The target was a rhodanese-like domain-containing protein from Winogradskyella.

Target sequence: MGLLDILFGKKTNSIETYLDNDAIVLDVRTQKEFDAFHFENVVHIPISELKSRVNEVKQRNKPVIAHCKSGVRSARAVSILKANGIDAINGGGLPAMQNVLQ

Starting nanobody (VHH): QVQLQESGGGLVQAGGSLRLTCALSERLSSNFALGWFRQPPGKEREFVASLNWADRKTHYTDSVKGRFTISRDNAENTLYLQMNSLKTEDTAVYYCAAFELVGPSRYSVREYWGQGTQVTVSS

Folding the sequences together gives this model.
């Protein structure tokens, strides 16, 4: 348990908190999935391209909510983003994001 | 800017007690936690105790549990460390610190540190 967990307790960062702090939404699904349906005002970079295109996200200087269809690819996306110094959370899949973006 | 000023240190015999005081320069909001840290001679600074400002939950390092009590005074913007049953190994410079949770990630914090107060426990 790290010092921050001791100081602040164990908290789950919420999608709503990130949205309140001007976070961008990053859709890491395939181009085909994105073309079929996507939320408005999102950045789209398929997970397979994210490492090579991470600077496009970094330049925005904003917190990131990564999402995909089910949450599995977006968990990997968060790992890539954090490795590059970007503050990011896993927004999960389409149902979770639809509940907060409506 | 939050500024912190420790006081209450000094020389005390083993088994004795001291009360450390940390005066805060301004009223803190609920996104803060405060703590006491110490640096024993020739060693790195280590965690002693913490208090979450919003819900008042406390934590202590194992070596001080049951002997030290962290507390706050809402009216005077003051953090205390009551140290009882002092041992020679408690000899250290004691620091008050405040941690401000900034941004949506709880791993984004701003740190504020006092200058420290010496506690010397003689046998």
């Amino acid at each position: 348990m790290g010092l921050l967990d001791i100081l602040f307790g164990k908290k789950t960062n919420s999608i709503e908190t990130y949205l309140d702090n001007d976070a961008i939404v990053l859709d890491v699904r395939t181009q085909k999935e994105f073309d079929a349906f996507h939320f408005e005002n999102v950045v789209h970079i398929p997970i397979s391209e994210l490492k090579s295109r991470v600077n496009e996200v970094k330049q925005r200087n904003k917190p990131v909510i990564a999402h995909c269809k089910s949450g599995v690819r977006s968990a990997r996306a968060v790992s890539i983003l954090k490795a590059n110094g970007i503050d990011a959370i896993n927004g999960g899949g389409l149902p979770a994001m639809q509940n907060v973006l409506q | 800017q939050v500024q912190l000023q420790e006081s209450g240190g000094g020389l005390v015999q083993a088994g004795g007690s001291l009360r450390l005081t940390c005066a805060l320069s301004e009223r803190l909001s609920s996104n803060f936690a405060l703590g006491w840290f110490r640096q024993p001679p020739g060693k790195e600074r280590e965690f002693v105790a913490s208090l979450n400002w919003a819900d008042r939950k406390t934590h202590y390092t194992d070596s001080v549990k049951g002997r030290f009590t962290i507390s706050r005074d809402n009216a005077e913007n003051t953090l205390y460390l009551q140290m009882n049953s002092l041992k020679t190994e408690d000899t250290a410079v004691y620091y008050c610190a405040a941690f401000e949770l900034v941004g949506p990630s709880r791993y984004s914090v701003r740190e504020y540190w006092g200058q420290g107060t010496q506690v010397t426990v003689s046998s």

All structures and binding outcomes here are predictions from computer models of the interface, not measurements.

## Design 1: A33L+S105G+Y107F

The swaps fell on A33 in the binder's CDR1 and on S105 and Y107 in CDR3. Their contacts were unknown, because the starting nanobody could not be placed reliably on the target. The design ranked lower and was no easier to place, so the start remained the incumbent.

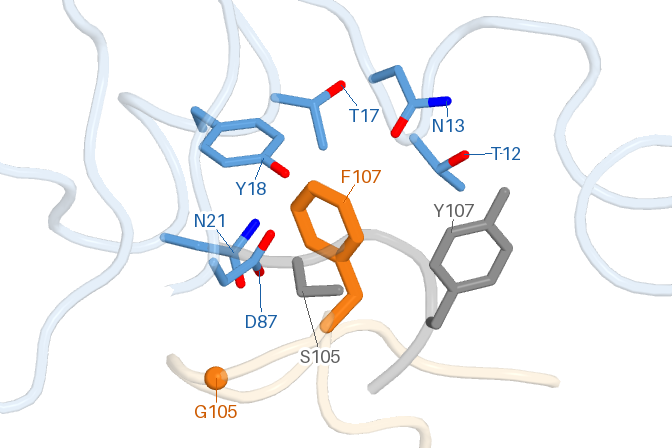
Y107F and S105G are shown with target T12, N13, Y18 and D87, with old side chains in gray, new ones in orange and target residues in blue. These views use one predicted model apiece and draw its polar contacts as dashes; the description keeps to bonds found in a majority of the models.

## Design 2: S50W+S105N

Two binder serines with no known partners became tryptophan in CDR2 and asparagine in CDR3. Predicted affinity decreased relative to the start. No dependable pose emerged to explain why.

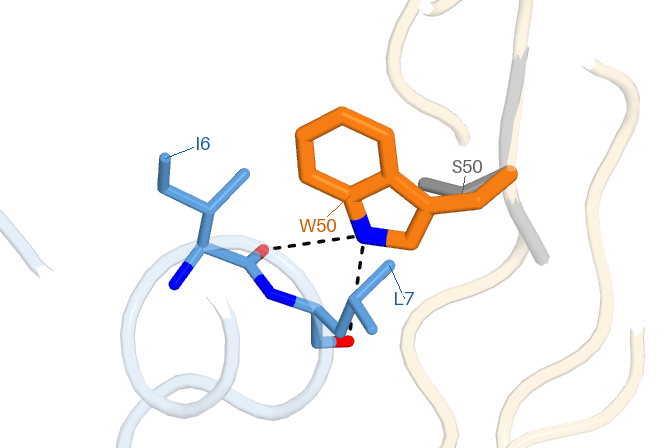
S50W is shown with target I6 and L7.

## Design 3: S50V+N52V+P104T

Valines replaced the polar S50 and N52 in CDR2, and threonine replaced P104 in CDR3, all positions without assigned contacts. This combination ranked below the start, and its placement stayed uncertain.

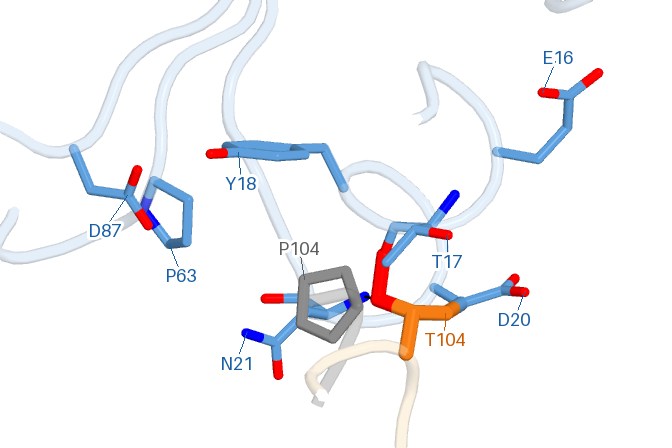
P104T appears with target T17, Y18, N21 and D87.

## Design 4: L101Y+P104E

CDR3 received an aromatic ring at L101 and a negative charge at P104, neither of which had known contacts. The pair was predicted to destabilize the complex, in a model too uncertain to suggest a cause.

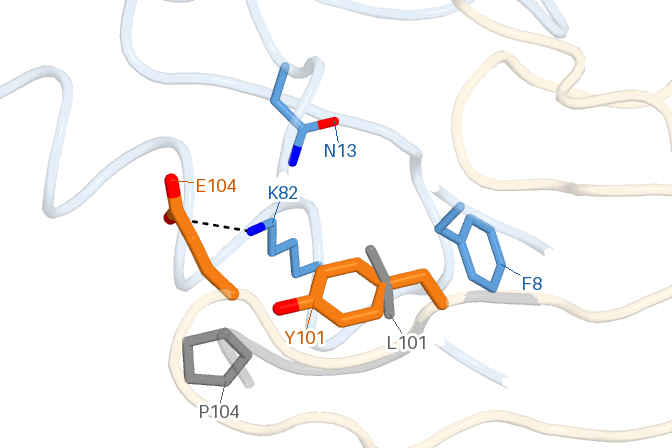
L101Y and P104E are drawn with target F8, N13 and K82.

## Design 5: F32L+N52E

F32 in CDR1 lost its ring and N52 in CDR2 became acidic; what either had touched was unresolved. The design ranked lower than the start and yielded no trustworthy contacts.

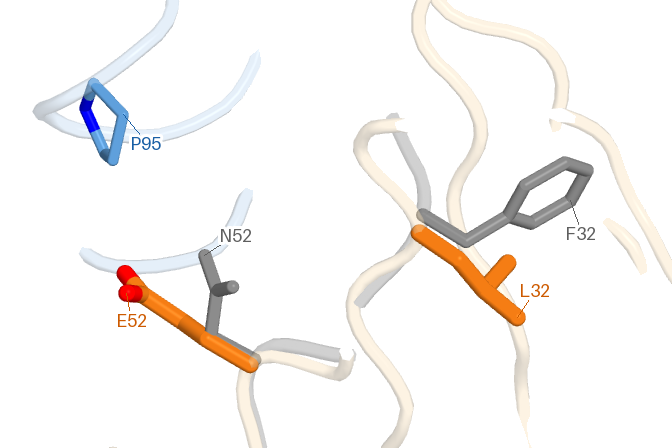
F32L and N52E are shown with target P95.

## Design 6: A33H+S50I+N52F

Larger side chains replaced A33 in CDR1 and S50 and N52 in CDR2, whose partners were undefined. Predicted affinity fell, again without a credible binding mode.

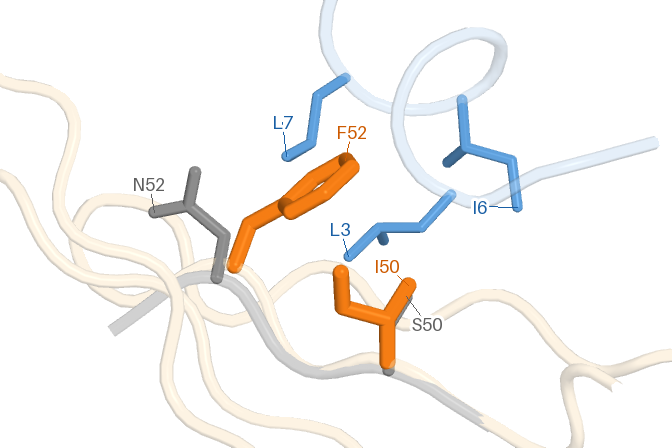
S50I and N52F appear with target L3, I6 and L7.

## Design 7: F99R+R106E+V109I

Three CDR3 residues without established contacts changed: F99 became positive, R106 reversed its charge and V109 grew by one carbon. The result ranked below the start and could not be placed with confidence.

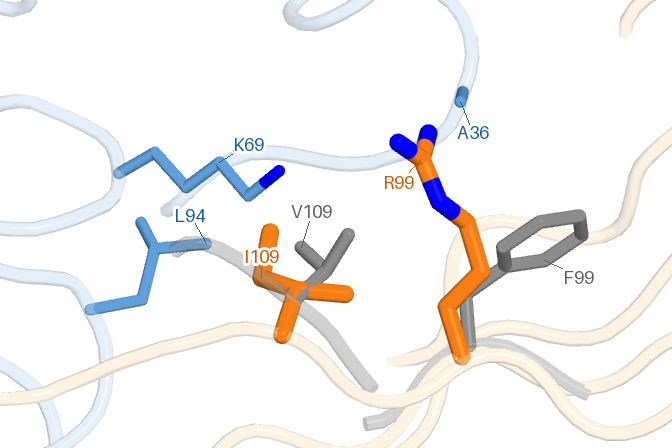
F99R and V109I are drawn with target A36, K69 and L94.

## Design 8: S29T+S30M+W53L

Two CDR1 serines became threonine and methionine, and W53 in CDR2 became leucine. None had assignable contacts in the start. Predicted affinity increased greatly, and this design became the incumbent.

The model now had a well-defined pose. Binder T29 rested against target D87, while M30 lay against target Y18, N21, P63 and D87 and hydrogen-bonded to D87 through its backbone. Binder L53 made no consistent contact. Methionine's long, flexible side chain plausibly filled a patch around the tyrosine and proline rings that serine could not span. Removing the bulky tryptophan may also have helped, as the three swaps were never separated.

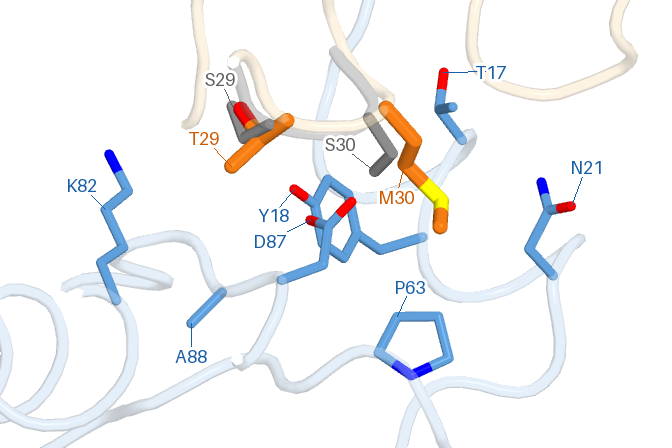
S29T and S30M are shown with target Y18, N21, P63 and D87.

## Design 9: N52Y+F99E

In the incumbent, N52 of CDR2 hydrogen-bonded to the backbone of target L7, and F99 of CDR3 packed against target L7 and F8. With tyrosine and glutamate in their places, the design ranked far lower and was dropped.

The defined pose disappeared. A charge facing two hydrophobic side chains was probably costly, and tyrosine may have been too large to reproduce asparagine's hydrogen bond. Either could account for the loss.

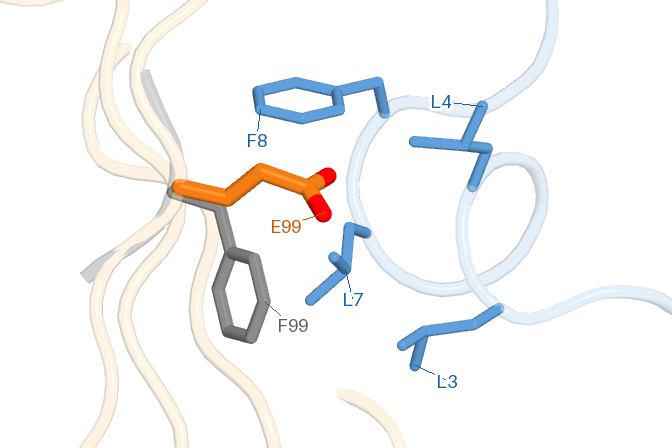
F99E is overlaid on the earlier pose with target L3, L4, L7 and F8.

## Design 10: V102S+R106T

Both swaps put small hydroxyl side chains into CDR3. V102 had only grazed target T12, N13 and S14, and R106 had no lasting contact. The pair was predicted to stabilize the complex and was carried forward in the new incumbent.

Binder S102 formed a backbone-to-backbone hydrogen bond with target S14, while T106 stayed off the target and L101 lost its contact with target K11. Removing valine's branch may have let the two main chains approach, although an indirect effect of R106T could not be excluded.

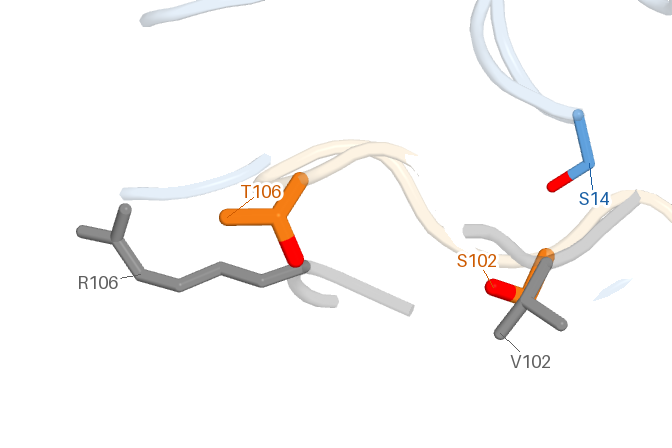
V102S and R106T appear with target S14.

## Design 11: T29V+N31T

In CDR1, T29 had leaned on target D87, and N31 on target S14, Y18 and I89. Swapping them for valine and threonine sharply decreased predicted affinity, leaving design 10 as the incumbent.

No reliable pose remained. Valine removed a hydroxyl beside an acidic residue, and the shorter, branched threonine may have fitted asparagine's site poorly, but their separate costs were unknown.

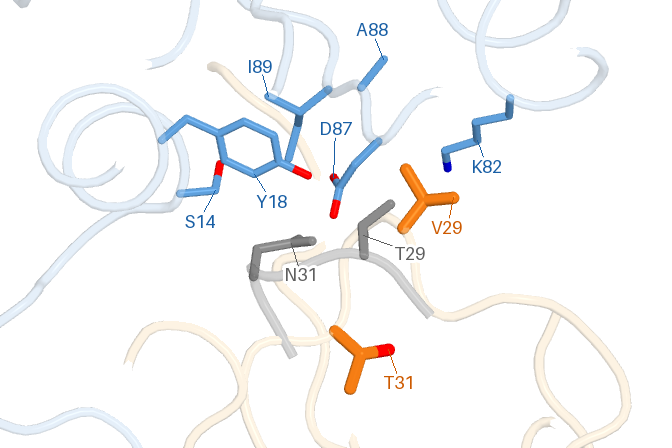
T29V and N31T are overlaid on the earlier pose with target S14, Y18, D87 and I89.

## Design 12: P104V+S108D

In CDR3, valine replaced P104, which touched target I15, and aspartate replaced S108, which had no regular partner. Predicted affinity was essentially unchanged, and neither swap was kept.

Binder V104 contacted target I15 and G91, D108 remained free of the target, and L101 regained target K11. Valine seemed to supply much the same small nonpolar surface as proline, and the added contacts brought no evident benefit.

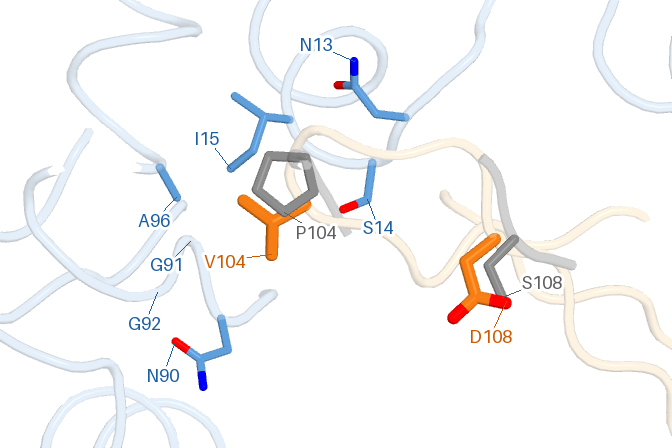
P104V and S108D are drawn with target N13, S14, I15 and G91.

## Design 13: A54G+L101R+S102V

A54 in CDR2 had brushed target T17 and N21. In CDR3, L101 had packed against target F8, T12, N13 and S14, and S102 had held the backbone bond to target S14. The three swaps were predicted to destabilize the complex severely and were discarded.

Binder G54 had no stable contact, R101 kept only target F8, and V102 lost the bond and merely skimmed target D87. Elsewhere, binder N31 lost target S14 and Y18, and V109 lost target F8. Because valine at 102 had been compatible with the pose in design 8, the charged arginine at a packing position was a likelier cause of this broad disruption, though it was not tested alone.

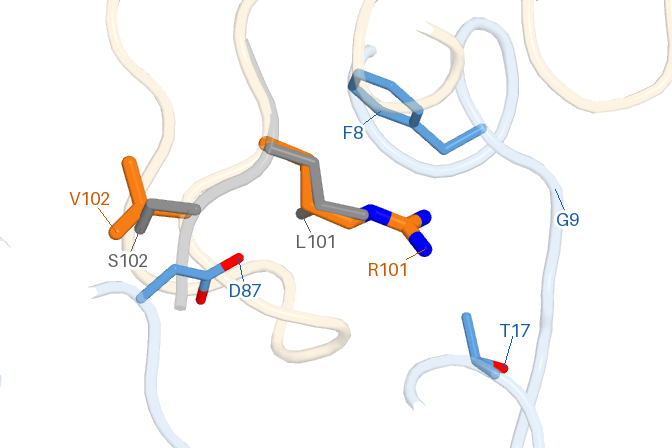
L101R and S102V are shown with target F8, G9, T17 and D87.

## Design 14: G103Q+V109L

Two CDR3 residues were enlarged: G103, in light contact with target N13 and S14, and V109, seated on target L4 and F8. The design ranked about level with design 10, which stayed the incumbent.

Binder Q103 hydrogen-bonded through its backbone to target S14 and also bonded to the backbone of target N90. L109 kept valine's partners, while L101 exchanged target S14 for K11. The new bonds may only have repaid the cost of taking polar groups out of water.

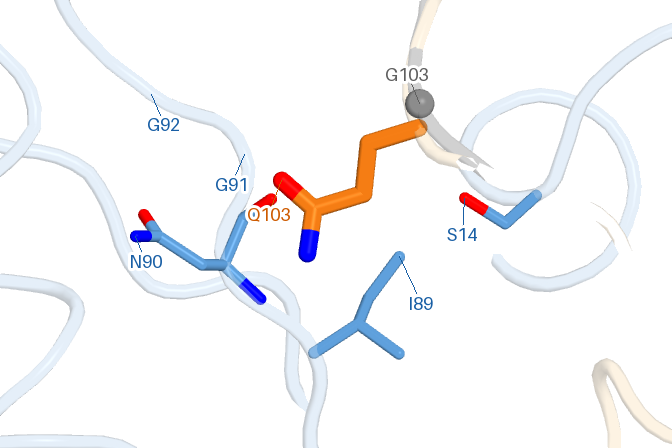
G103Q appears with target S14, I89, N90 and G91.

## Design 15: S102Q+Y107H

In CDR3, glutamine replaced S102, the backbone partner of target S14, and histidine replaced Y107, which lay against target L4 and T12. Predicted affinity increased, making this the incumbent.

Binder Q102 kept the main-chain pairing and made a further hydrogen bond from its backbone to target S14. H107 had no persistent contact, but L101 regained target K11 and P104 picked up target N13 and V100. Since the bonds at 102 used its backbone, the gain probably reflected a better-seated loop more than any grip by the glutamine amide. Either swap could have caused that shift.

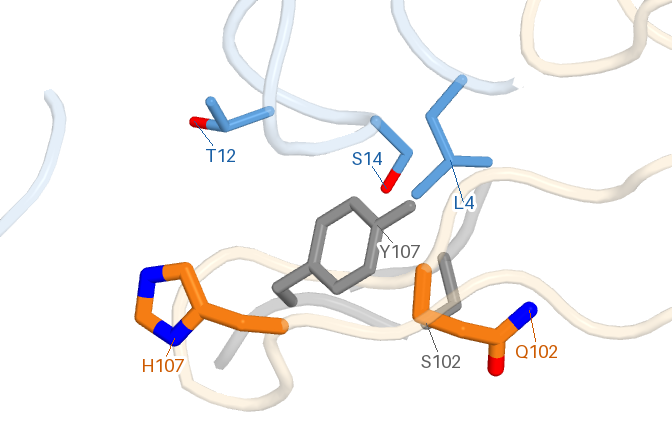
S102Q and Y107H are drawn with target L4, T12 and S14.

## Design 16: A54Q+Q102S

A54 in CDR2, at the edge of target T17 and N21, became glutamine, and Q102 in CDR3, bonded to target S14, returned to serine. The design ranked far below the incumbent and was set aside.

Binder Q54 gained a hydrogen bond to target K11 and contact with T17. However, S102 no longer engaged the target, and P104 lost target N13 and V100. Serine had supported the backbone bond in design 10, so its failure here likely depended on context: Q54 may have shifted the binder, or serine may have suited the loop less well with H107 present.

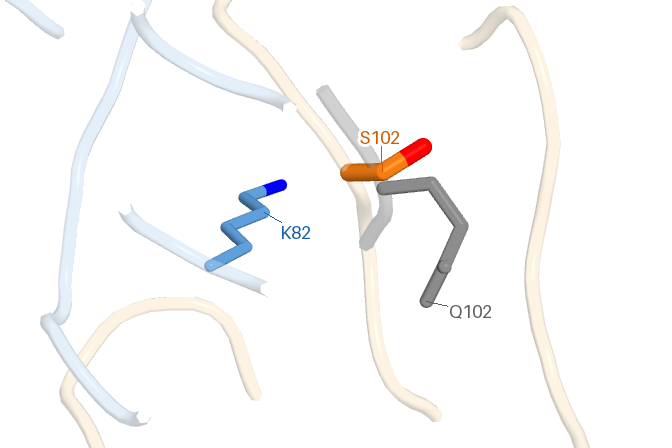
Q102S is shown with target K82.

## Design 17: N31M+F32W

These swaps enlarged two CDR1 neighbors. N31 had sat against target S14 and Y18, while F32 had only just reached target F8. Predicted affinity dropped steeply, and the incumbent stood.

The binder could no longer be placed reliably. This stretch may have had little room for extra bulk. Design 11 had also lost its pose when N31 was replaced, which suggested a need for asparagine, although both designs carried a second swap.

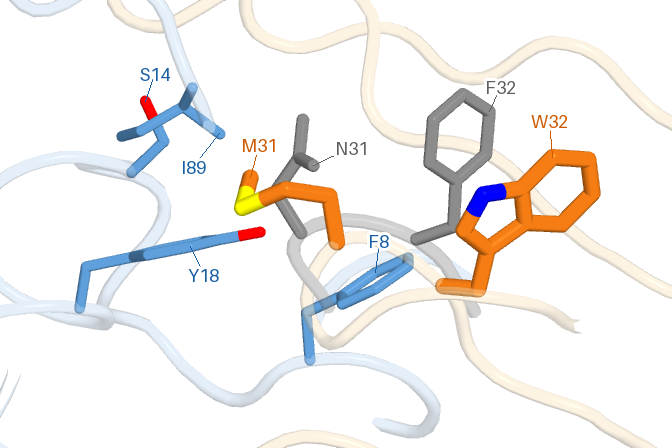
N31M and F32W appear with target F8, S14, Y18 and I89.

## Design 18: L101R+V109Y

In CDR3, L101 had contacted target F8, K11, T12 and N13, and V109 had covered target L4 and F8. Arginine and tyrosine at these positions were predicted to destabilize the complex strongly, so neither was retained.

Binder R101 kept target F8 and K11 and bonded to the backbone of T12, while Y109 held only target L4. In CDR1, M30 lost its packing against target D87, and N31 traded target S14 and Y18 for I89. As in design 13, arginine at 101 coincided with disturbed CDR1 contacts, suggesting that charge or bulk near target F8 displaced the whole binder.

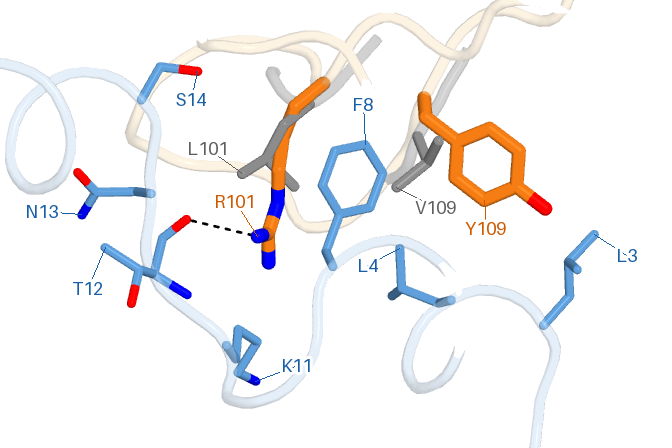
L101R and V109Y are drawn with target L4, F8, K11 and T12.

## Design 19: S50H+G103L

S50 in CDR2 had made glancing contact with target I6 and L7, as had G103 in CDR3 with target N13 and S14. With histidine and leucine there, the design ranked much lower than the incumbent.

Binder H50 packed against target I6 and L7 and bonded to the I6 backbone, L103 reached target I15, and F99 gained target L3. Binder H59, however, lost its own bond to the I6 backbone. The new histidine may have competed for that site, but the contacts did not fully explain so large a drop.

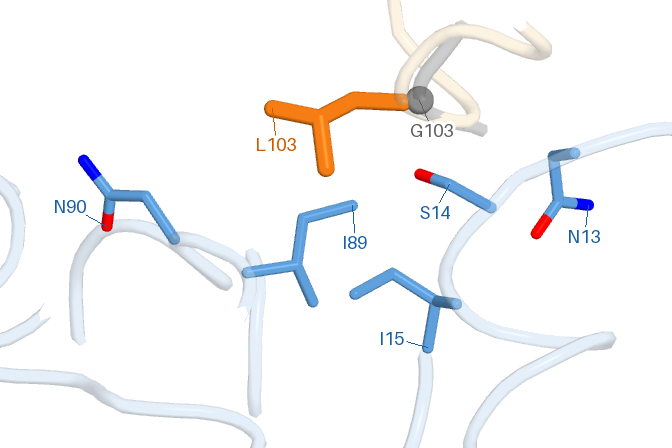
G103L is shown with target N13, S14, I15 and N90.

## The best design and what the target favored

Design 15 was the best overall and ranked far above the start, from which it differed by S29T+S30M+W53L+V102Q+R106T+Y107H. Its interface was modeled with confidence.

Final sequence: QVQLQESGGGLVQAGGSLRLTCALSERLTMNFALGWFRQPPGKEREFVASLNLADRKTHYTDSVKGRFTISRDNAENTLYLQMNSLKTEDTAVYYCAAFELQGPSTHSVREYWGQGTQVTVSS

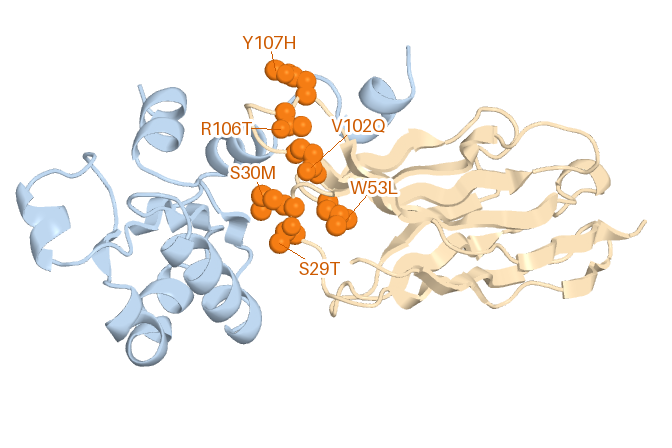
The whole complex is shown with the target in pale blue, the binder in pale orange and the side chains that differ from the start as orange spheres.

The predictions favored nonpolar cover for the target's helical L3, L4, I6, L7 and F8. Binder A33 and F99 met target L7 and F8, V109 met L4 and F8, and framework F37 and F47 met L3 and I6, respectively. Binder N52 and H59 added hydrogen bonds to the target backbone at L7 and I6. A moderate aliphatic side chain, valine or leucine, suited position 109.

In CDR1, the favored arrangement was threonine at 29 beside target D87, a long, flexible methionine at 30 across target T17, Y18, N21, P63 and D87, and asparagine at 31 against target S14 and Y18. In CDR3, it was leucine at 101 on target F8 and the K11 to N13 loop, a residue at 102 whose backbone could pair with target S14, and a compact nonpolar residue at 104 near target I15. Glutamine at 102, together with H107, ranked best.

The predictions disfavored designs that put charge at binder 99 or 101, replaced N31 or N52, or placed larger aromatic rings at 32, 50 or 109. These swaps all came in combinations, so each warning is an inference. Extra contacts from positions 50, 54 and 103 brought no predicted gain, and the ranking favored designs that kept CDR1, the hydrophobic patch and the backbone bond to target S14 engaged together.